# Nanobody variants against a small peptidoglycan-associated lipoprotein

A proline set within a helix was the most distinctive residue of the site, which paired that helix with a neighbouring strand. The target was a small peptidoglycan-associated lipoprotein from Bacillaceae, and the binder was a 120-residue nanobody (VHH).

Target sequence: MKGLPLLFIASLLFITSSCNHVDSKKDLNIDQNIKQLIFFTDDQAYEQEVSYYDAIIELKKDFPIDIKNMKIITAKNARKYYDQFDIDRCPAILLVYNDQILVKVKGEATKEQIVAPINSALEKK

Starting nanobody: EVQLLESGGGEVQPGGSLRLSCAASGFTFSDDDMSWYRQAPGKQREWVSVITTSGRTFYAESVKGRFTISRDNAKNTLYLQMSSLRAEDTAVYYCAKSSGWVTGNEPEYWGQGTLVTVKP

Here is the predicted structure of the unmutated complex.
């Protein structure tokens, strides 16, 4: 990634009208005492995200409360969080706890590549 | 210092079997999920399998039903039993782990790799 500052600035300039620059942890109302799932999704591109939806369905079998509490951020709102979570597009799924990212899966991934790390991190207490 | 040392690679005929081992040191082995990755010539490294601290296992679709991951926490050793091997399984196989709390599709620690060659 040569010329990162210029390319990074150019990417930020294409962020659309959802320009909310406040602390995204406060905006998302994340409880620091729980492990919080966050799913960044583009609801206009559902077919490209099938593996993520399949992973969420599978995770619900063992972790119904964590899935029930999952925060879903659509593309219109997701761009304001990209820098904070080091993501650059949908799809992405994260597990955060106590200001730390425990799991980050972004971009192209199989269902198993999504389920495995989230399952493992949720099993650890 | 985290160290991961793979062994057990070699040449095998299609349909054959191999068992890979990964000797681990420099961390509390039982506290970490352990993974296998592989890299075929000219391709990007790809995930193969993971075993969690509780013993749950997950596999890439291309190896399901043919490969079995296991761990022996008393010996600090990760295993991959490979059966029904195919030419497309030819690759360098890597033992891998993420750092403690951060997991995902980007492991931090890798072994040196062990070569598996499935002859046509």

All structures and outcomes were model predictions, untested by experiment. Residues were numbered sequentially along each chain, without an antibody scheme. Each step compared one swap with the working design, the best variant up to that point.

## Step 1: W101G

With W101G, the binder appeared in the model to bind the target more tightly. The starting design had no reliable pose, whereas the variant settled onto the target, its CDR3 residue Gly101 just grazing target Ile101 and Leu102. Since glycine offered so little contact, the benefit probably came from removing a bulky ring or letting the loop bend more freely. The swap was kept.

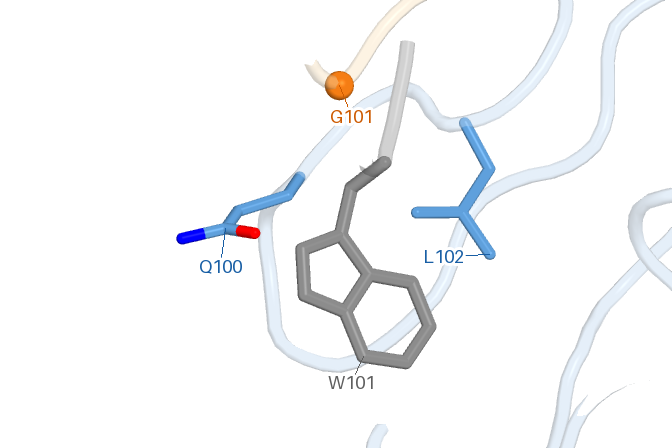
W101G is shown near target Gln100 and Leu102, with the old side chain in gray, the new residue in orange and target residues in blue. Here and below, any dashes link polar atoms that lie close in one sampled model; only those that persist from model to model count as bonds in the text.

## Step 2: N105R

When N105R was applied, predicted binding went down sharply. In CDR3, Asn105 had rested against target Val105 and hydrogen-bonded to the backbone of target Lys106. With arginine, the binder could not be placed with confidence. A long, positive side chain was plausibly a poor substitute for a short amide beside this lysine-bearing strand. Asn105 stayed.

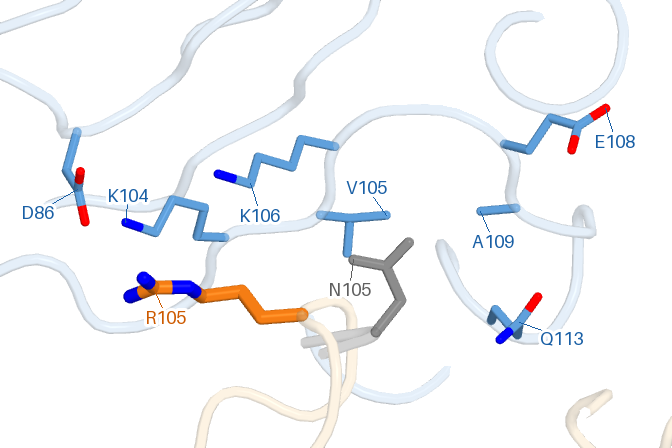
N105R is laid onto the earlier design's pose, with target residues including Lys104, Val105, Lys106 and Glu108.

## Step 3: F58Y

For F58Y, the predicted outcome was a large gain of affinity. Phe58, in CDR2, had lain against Val115, Ala116 and Asn119 of the target helix. Tyr58 kept the first two contacts and met target Glu112 in place of Asn119. Tyrosine preserved the broad ring over the small nonpolar side chains, and its hydroxyl may have suited their polar surroundings, although no new hydrogen bond appeared. The working design became W101G+F58Y.

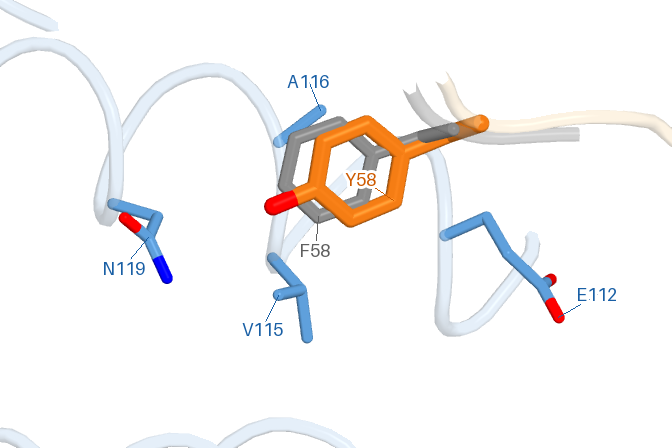
F58Y is shown with target Glu112, Val115, Ala116 and Asn119.

## Step 4: S98N

With S98N, the modelled binder appeared to hold the target about as tightly as before. Neither serine nor asparagine at this CDR3 position made a lasting contact with the target, which probably explained why exchanging one small polar residue for another mattered so little. Ser98 was retained.

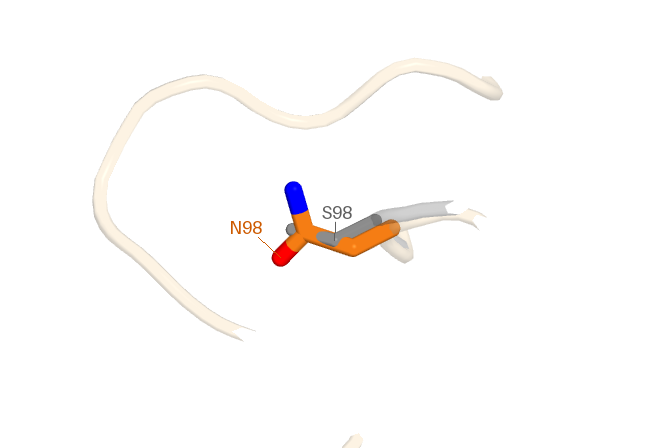
S98N is shown with no target residue close enough to be drawn.

## Step 5: Y58H

When Y58H was applied, computed binding fell steeply. The binder's Tyr58 had covered target Glu112, Val115 and Ala116, but the histidine variant had no dependable pose. Histidine's ring, though aromatic, was smaller and more polar, and probably made a poorer cover for the valine and alanine. The working design kept Tyr58.

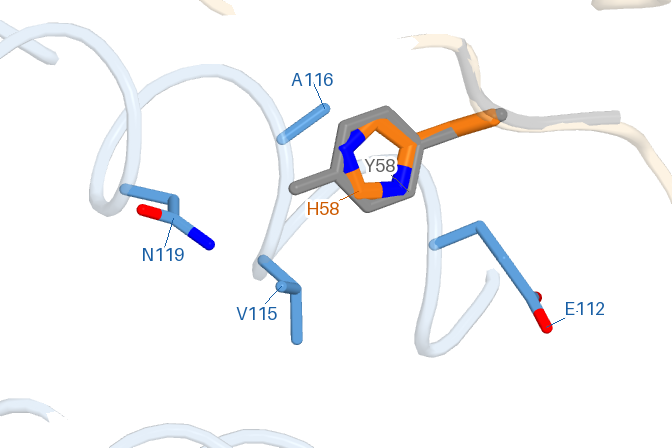
Y58H is shown beside target Glu112, Val115, Ala116 and Asn119.

## Step 6: N105M

For N105M, the prediction was a large loss of affinity. In the working design, Asn105 touched target Val105 and hydrogen-bonded to the backbone of target Lys106 and Glu108. Met105 instead leaned on target Lys104 and formed a main-chain hydrogen bond with it. Binder Val102 gained contact with target Val103, but binder Glu106 lost its salt bridge to target Lys106. The amide had probably held the loop in an alignment that methionine could not maintain. The swap was dropped.

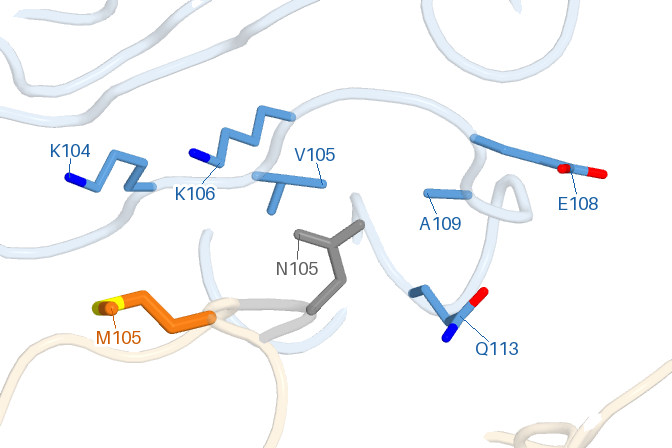
N105M is shown with target residues including Lys104, Val105, Lys106 and Glu108.

## Step 7: D33Y

With D33Y, the binder was predicted to bind far less tightly. Asp33, in CDR1, had formed a hydrogen bond with Ser120 on the target helix, and the tyrosine variant yielded no trustworthy pose. Either the missing carboxylate or the added bulk could have been responsible, and this swap alone could not separate them. Asp33 stayed.

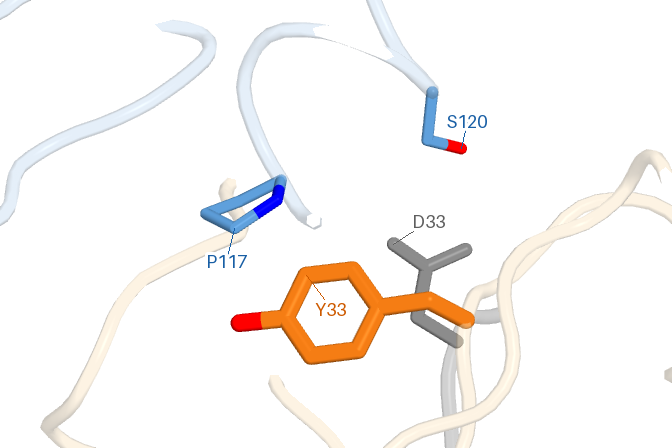
D33Y is shown with target Pro117 and Ser120.

## Step 8: D33S

When D33S was applied, expected binding went down by a wide margin. The model could no longer position the binder reliably once Asp33, the partner of target Ser120, was gone. Because serine was small, crowding could not explain both swaps at this position. The site more likely needed aspartate's reach or its strength as a charged hydrogen-bond acceptor. The working design was unchanged.

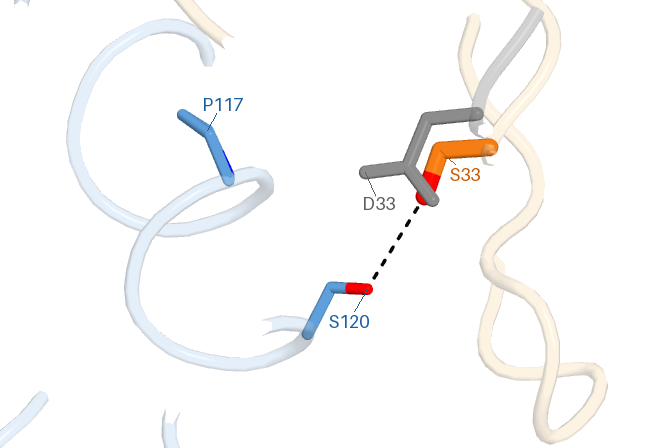
D33S is shown beside target Pro117 and Ser120.

## Step 9: Y58Q

For Y58Q, the computed outcome was a large loss of affinity. Glutamine removed the CDR2 ring that had rested on target Glu112, Val115 and Ala116, and no convincing pose remained. Taken with phenylalanine and histidine, this suggested that neither a ring nor a polar group alone matched tyrosine's pairing of a broad nonpolar face with a polar tip. Tyr58 was retained.

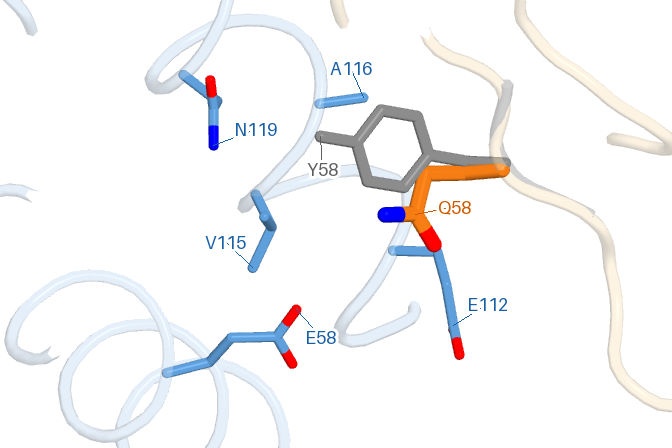
Y58Q is laid onto the earlier design's pose, with target Glu58, Glu112, Val115, Ala116 and Asn119.

## Step 10: T103V

With T103V, the binder appeared in the model to bind less tightly. Thr103, in CDR3, had paired its backbone with those of target Leu102 and Lys104. Valine kept these hydrogen bonds and added a contact with target Pro117, the proline in the helix, so the contacts did not explain the decline. Valine differed only by a methyl in place of a hydroxyl, which hinted that some polarity was useful here. The swap was set aside.

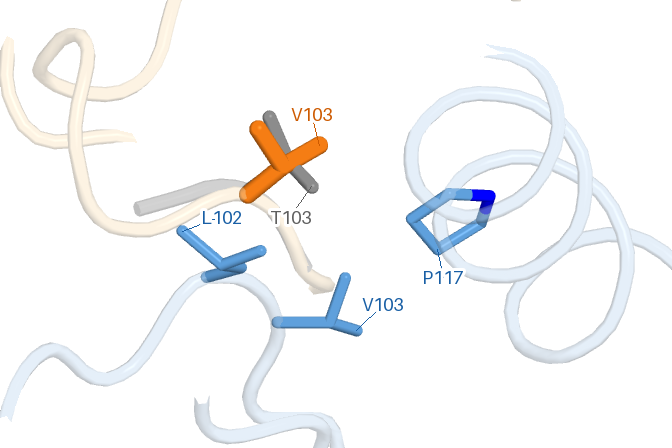
T103V is shown with target Leu102, Val103 and Pro117.

## Step 11: T103R

When T103R was applied, predicted binding went up. Arg103 preserved threonine's backbone pairing with target Leu102 and Lys104. Its side chain also reached the target helix, lying along Pro117, Ser120 and Ala121 and hydrogen-bonding to Ser120. One binder residue thus engaged both strand and helix, which apparently outweighed the nearby positive charge of target Lys124. The working design became W101G+F58Y+T103R.

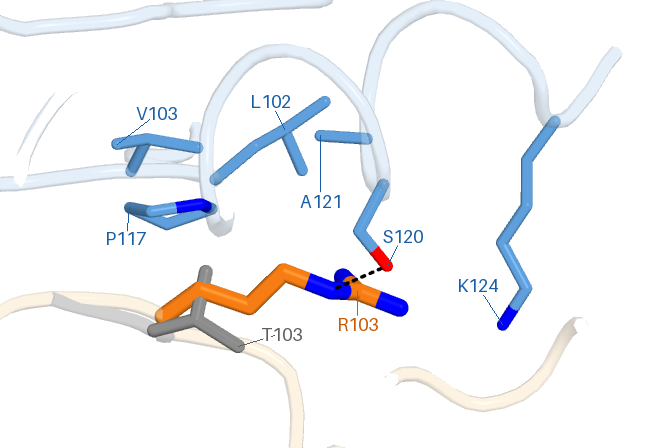
T103R is shown with target Leu102, Val103, Pro117, Ser120, Ala121 and Lys124.

## Step 12: R103Y

For R103Y, the predicted outcome was a large loss of affinity. Tyr103 kept the backbone pairing and the packing against the helix, added target Val103, and hydrogen-bonded to target Lys124 in place of Ser120. Elsewhere, binder Tyr58 gained a hydrogen bond to target Asn119, while binder Thr52 lost touch with target Ser120 and binder Val102 with target Ile101. These mixed changes did not clearly account for so large a drop, though a rigid ring may have displaced neighbours that flexible arginine accommodated. Arg103 stayed.

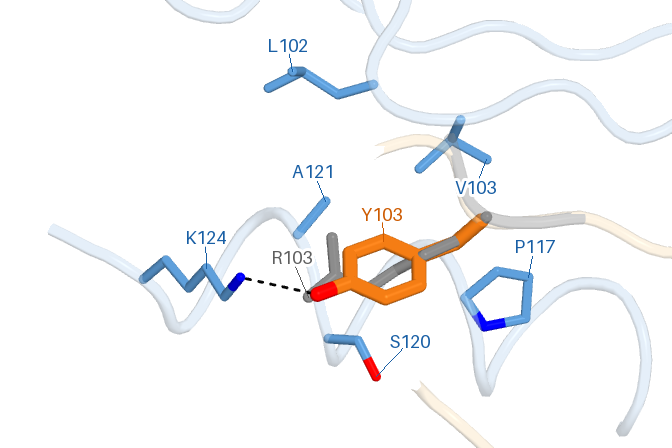
R103Y is shown among target Leu102, Val103, Pro117, Ser120, Ala121 and Lys124.

## Step 13: G101M

With G101M, the modelled binder appeared to hold the target less tightly. Binder Gly101 had only brushed target Leu102, and methionine made similarly faint contact with target Ile101 and Leu102. Both methionine and tryptophan had now fared worse than glycine, suggesting that this part of CDR3 benefited from compactness or backbone freedom more than from hydrophobic bulk. Gly101 was retained.

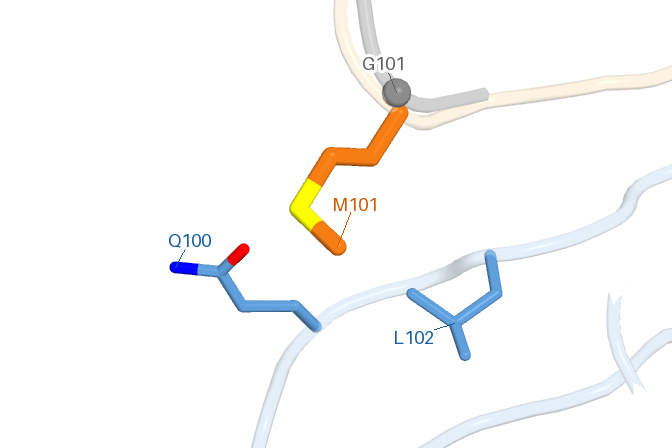
G101M is shown near target Gln100 and Leu102.

## Step 14: N105I

When N105I was applied, computed binding dropped sharply. Binder Asn105 had contacted target Val105 and hydrogen-bonded to the backbone of target Lys106, whereas isoleucine merely skimmed target Lys104. Its branched hydrocarbon side chain could not supply that bond. As with arginine and methionine, the likely problem was the absence of a short polar group fitted to the target backbone. The swap was not kept.

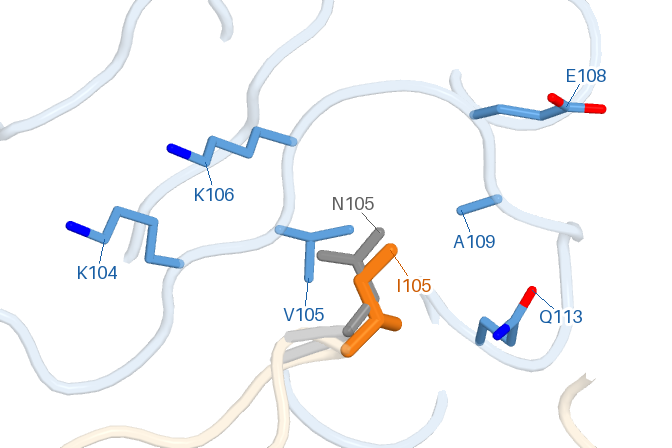
N105I is shown with target residues including Lys104, Val105, Lys106 and Glu108.

## Step 15: T52Y

For T52Y, the prediction was a large loss of affinity. Thr52, in CDR2, had sat against target Ser120, and tyrosine extended that contact to target Ala116. Around it, however, binder Asp33 lost its hydrogen bond to target Ser120, binder Ser54 lost its bond to target Glu123, and binder Tyr58 came away from target Val115. The larger ring probably wedged these neighbours off the helix. Thr52 stayed.

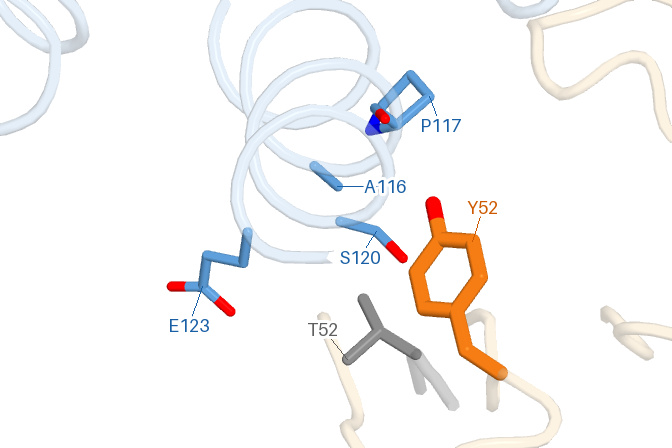
T52Y is shown with target Ala116, Pro117, Ser120 and Glu123.

## Step 16: D33S

With D33S, now made in the design carrying Arg103, the binder was predicted to bind far less tightly. Asp33 had still been hydrogen-bonded to target Ser120, and the serine variant again lacked a reliable pose. The bond from binder Arg103 to the same target serine apparently could not stand in for the aspartate. Asp33 was retained.

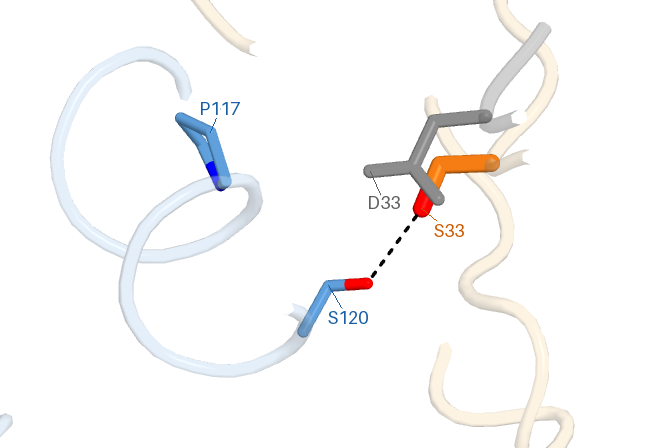
D33S is shown with target Pro117 and Ser120.

## Step 17: E106R

When E106R was applied, predicted binding stayed about flat. Glu106, in CDR3, had lain against target Lys106 and formed a salt bridge with it. Arginine kept the packing and hydrogen-bonded to that lysine's backbone, while bringing like charges together. The new bond may have offset the less favorable charge, or the salt bridge may have contributed little. The working design kept Glu106.

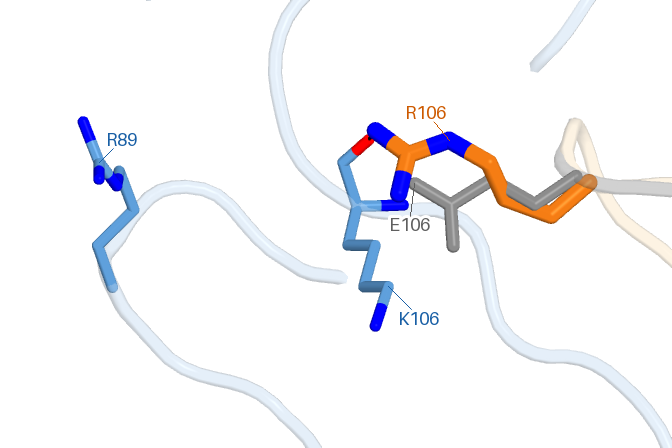
E106R is shown with target Arg89 and Lys106.

## The best design

The best variant overall was W101G+F58Y+T103R. It had a confidently modelled interface and was predicted to bind far better than the starting nanobody.

Final sequence: EVQLLESGGGEVQPGGSLRLSCAASGFTFSDDDMSWYRQAPGKQREWVSVITTSGRTYYAESVKGRFTISRDNAKNTLYLQMSSLRAEDTAVYYCAKSSGGVRGNEPEYWGQGTLVTVKP

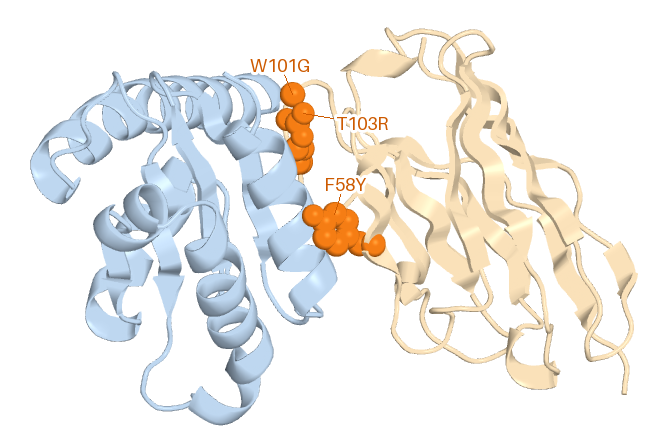
The whole final complex is shown with the target in pale blue, the binder in pale orange and the side chains that differ from the start as orange spheres.

## What this target wanted from a binder

The predictions favored a binder that held the strand and helix together. Along the strand, they favored CDR3 backbone pairing with target Leu102 and Lys104, a short amide at binder position 105 to reach the backbone of target Lys106, and glycine at binder position 101. At binder position 103, long, flexible, polar-tipped arginine did best, spanning the gap to target Pro117, Ser120 and Ala121.

On the helix, they favored binder Tyr58 over target Val115 and Ala116, with the carboxylate of binder Asp33 and a compact Thr52 meeting target Ser120. Binder Ser54 and Arg56 also engaged target Glu123, and framework Trp47 and Lys64 met target Glu112, but no swap tested their importance. Binder positions 98 and 106 each tolerated the one alternative tried.

The swaps to avoid, as modelled, were those that put bulk at binder positions 52 or 101, placed valine or tyrosine at 103, or replaced Asp33, Tyr58 or Asn105. Extra contact alone did not assure a predicted gain, particularly when neighbouring residues lost their hold on the target.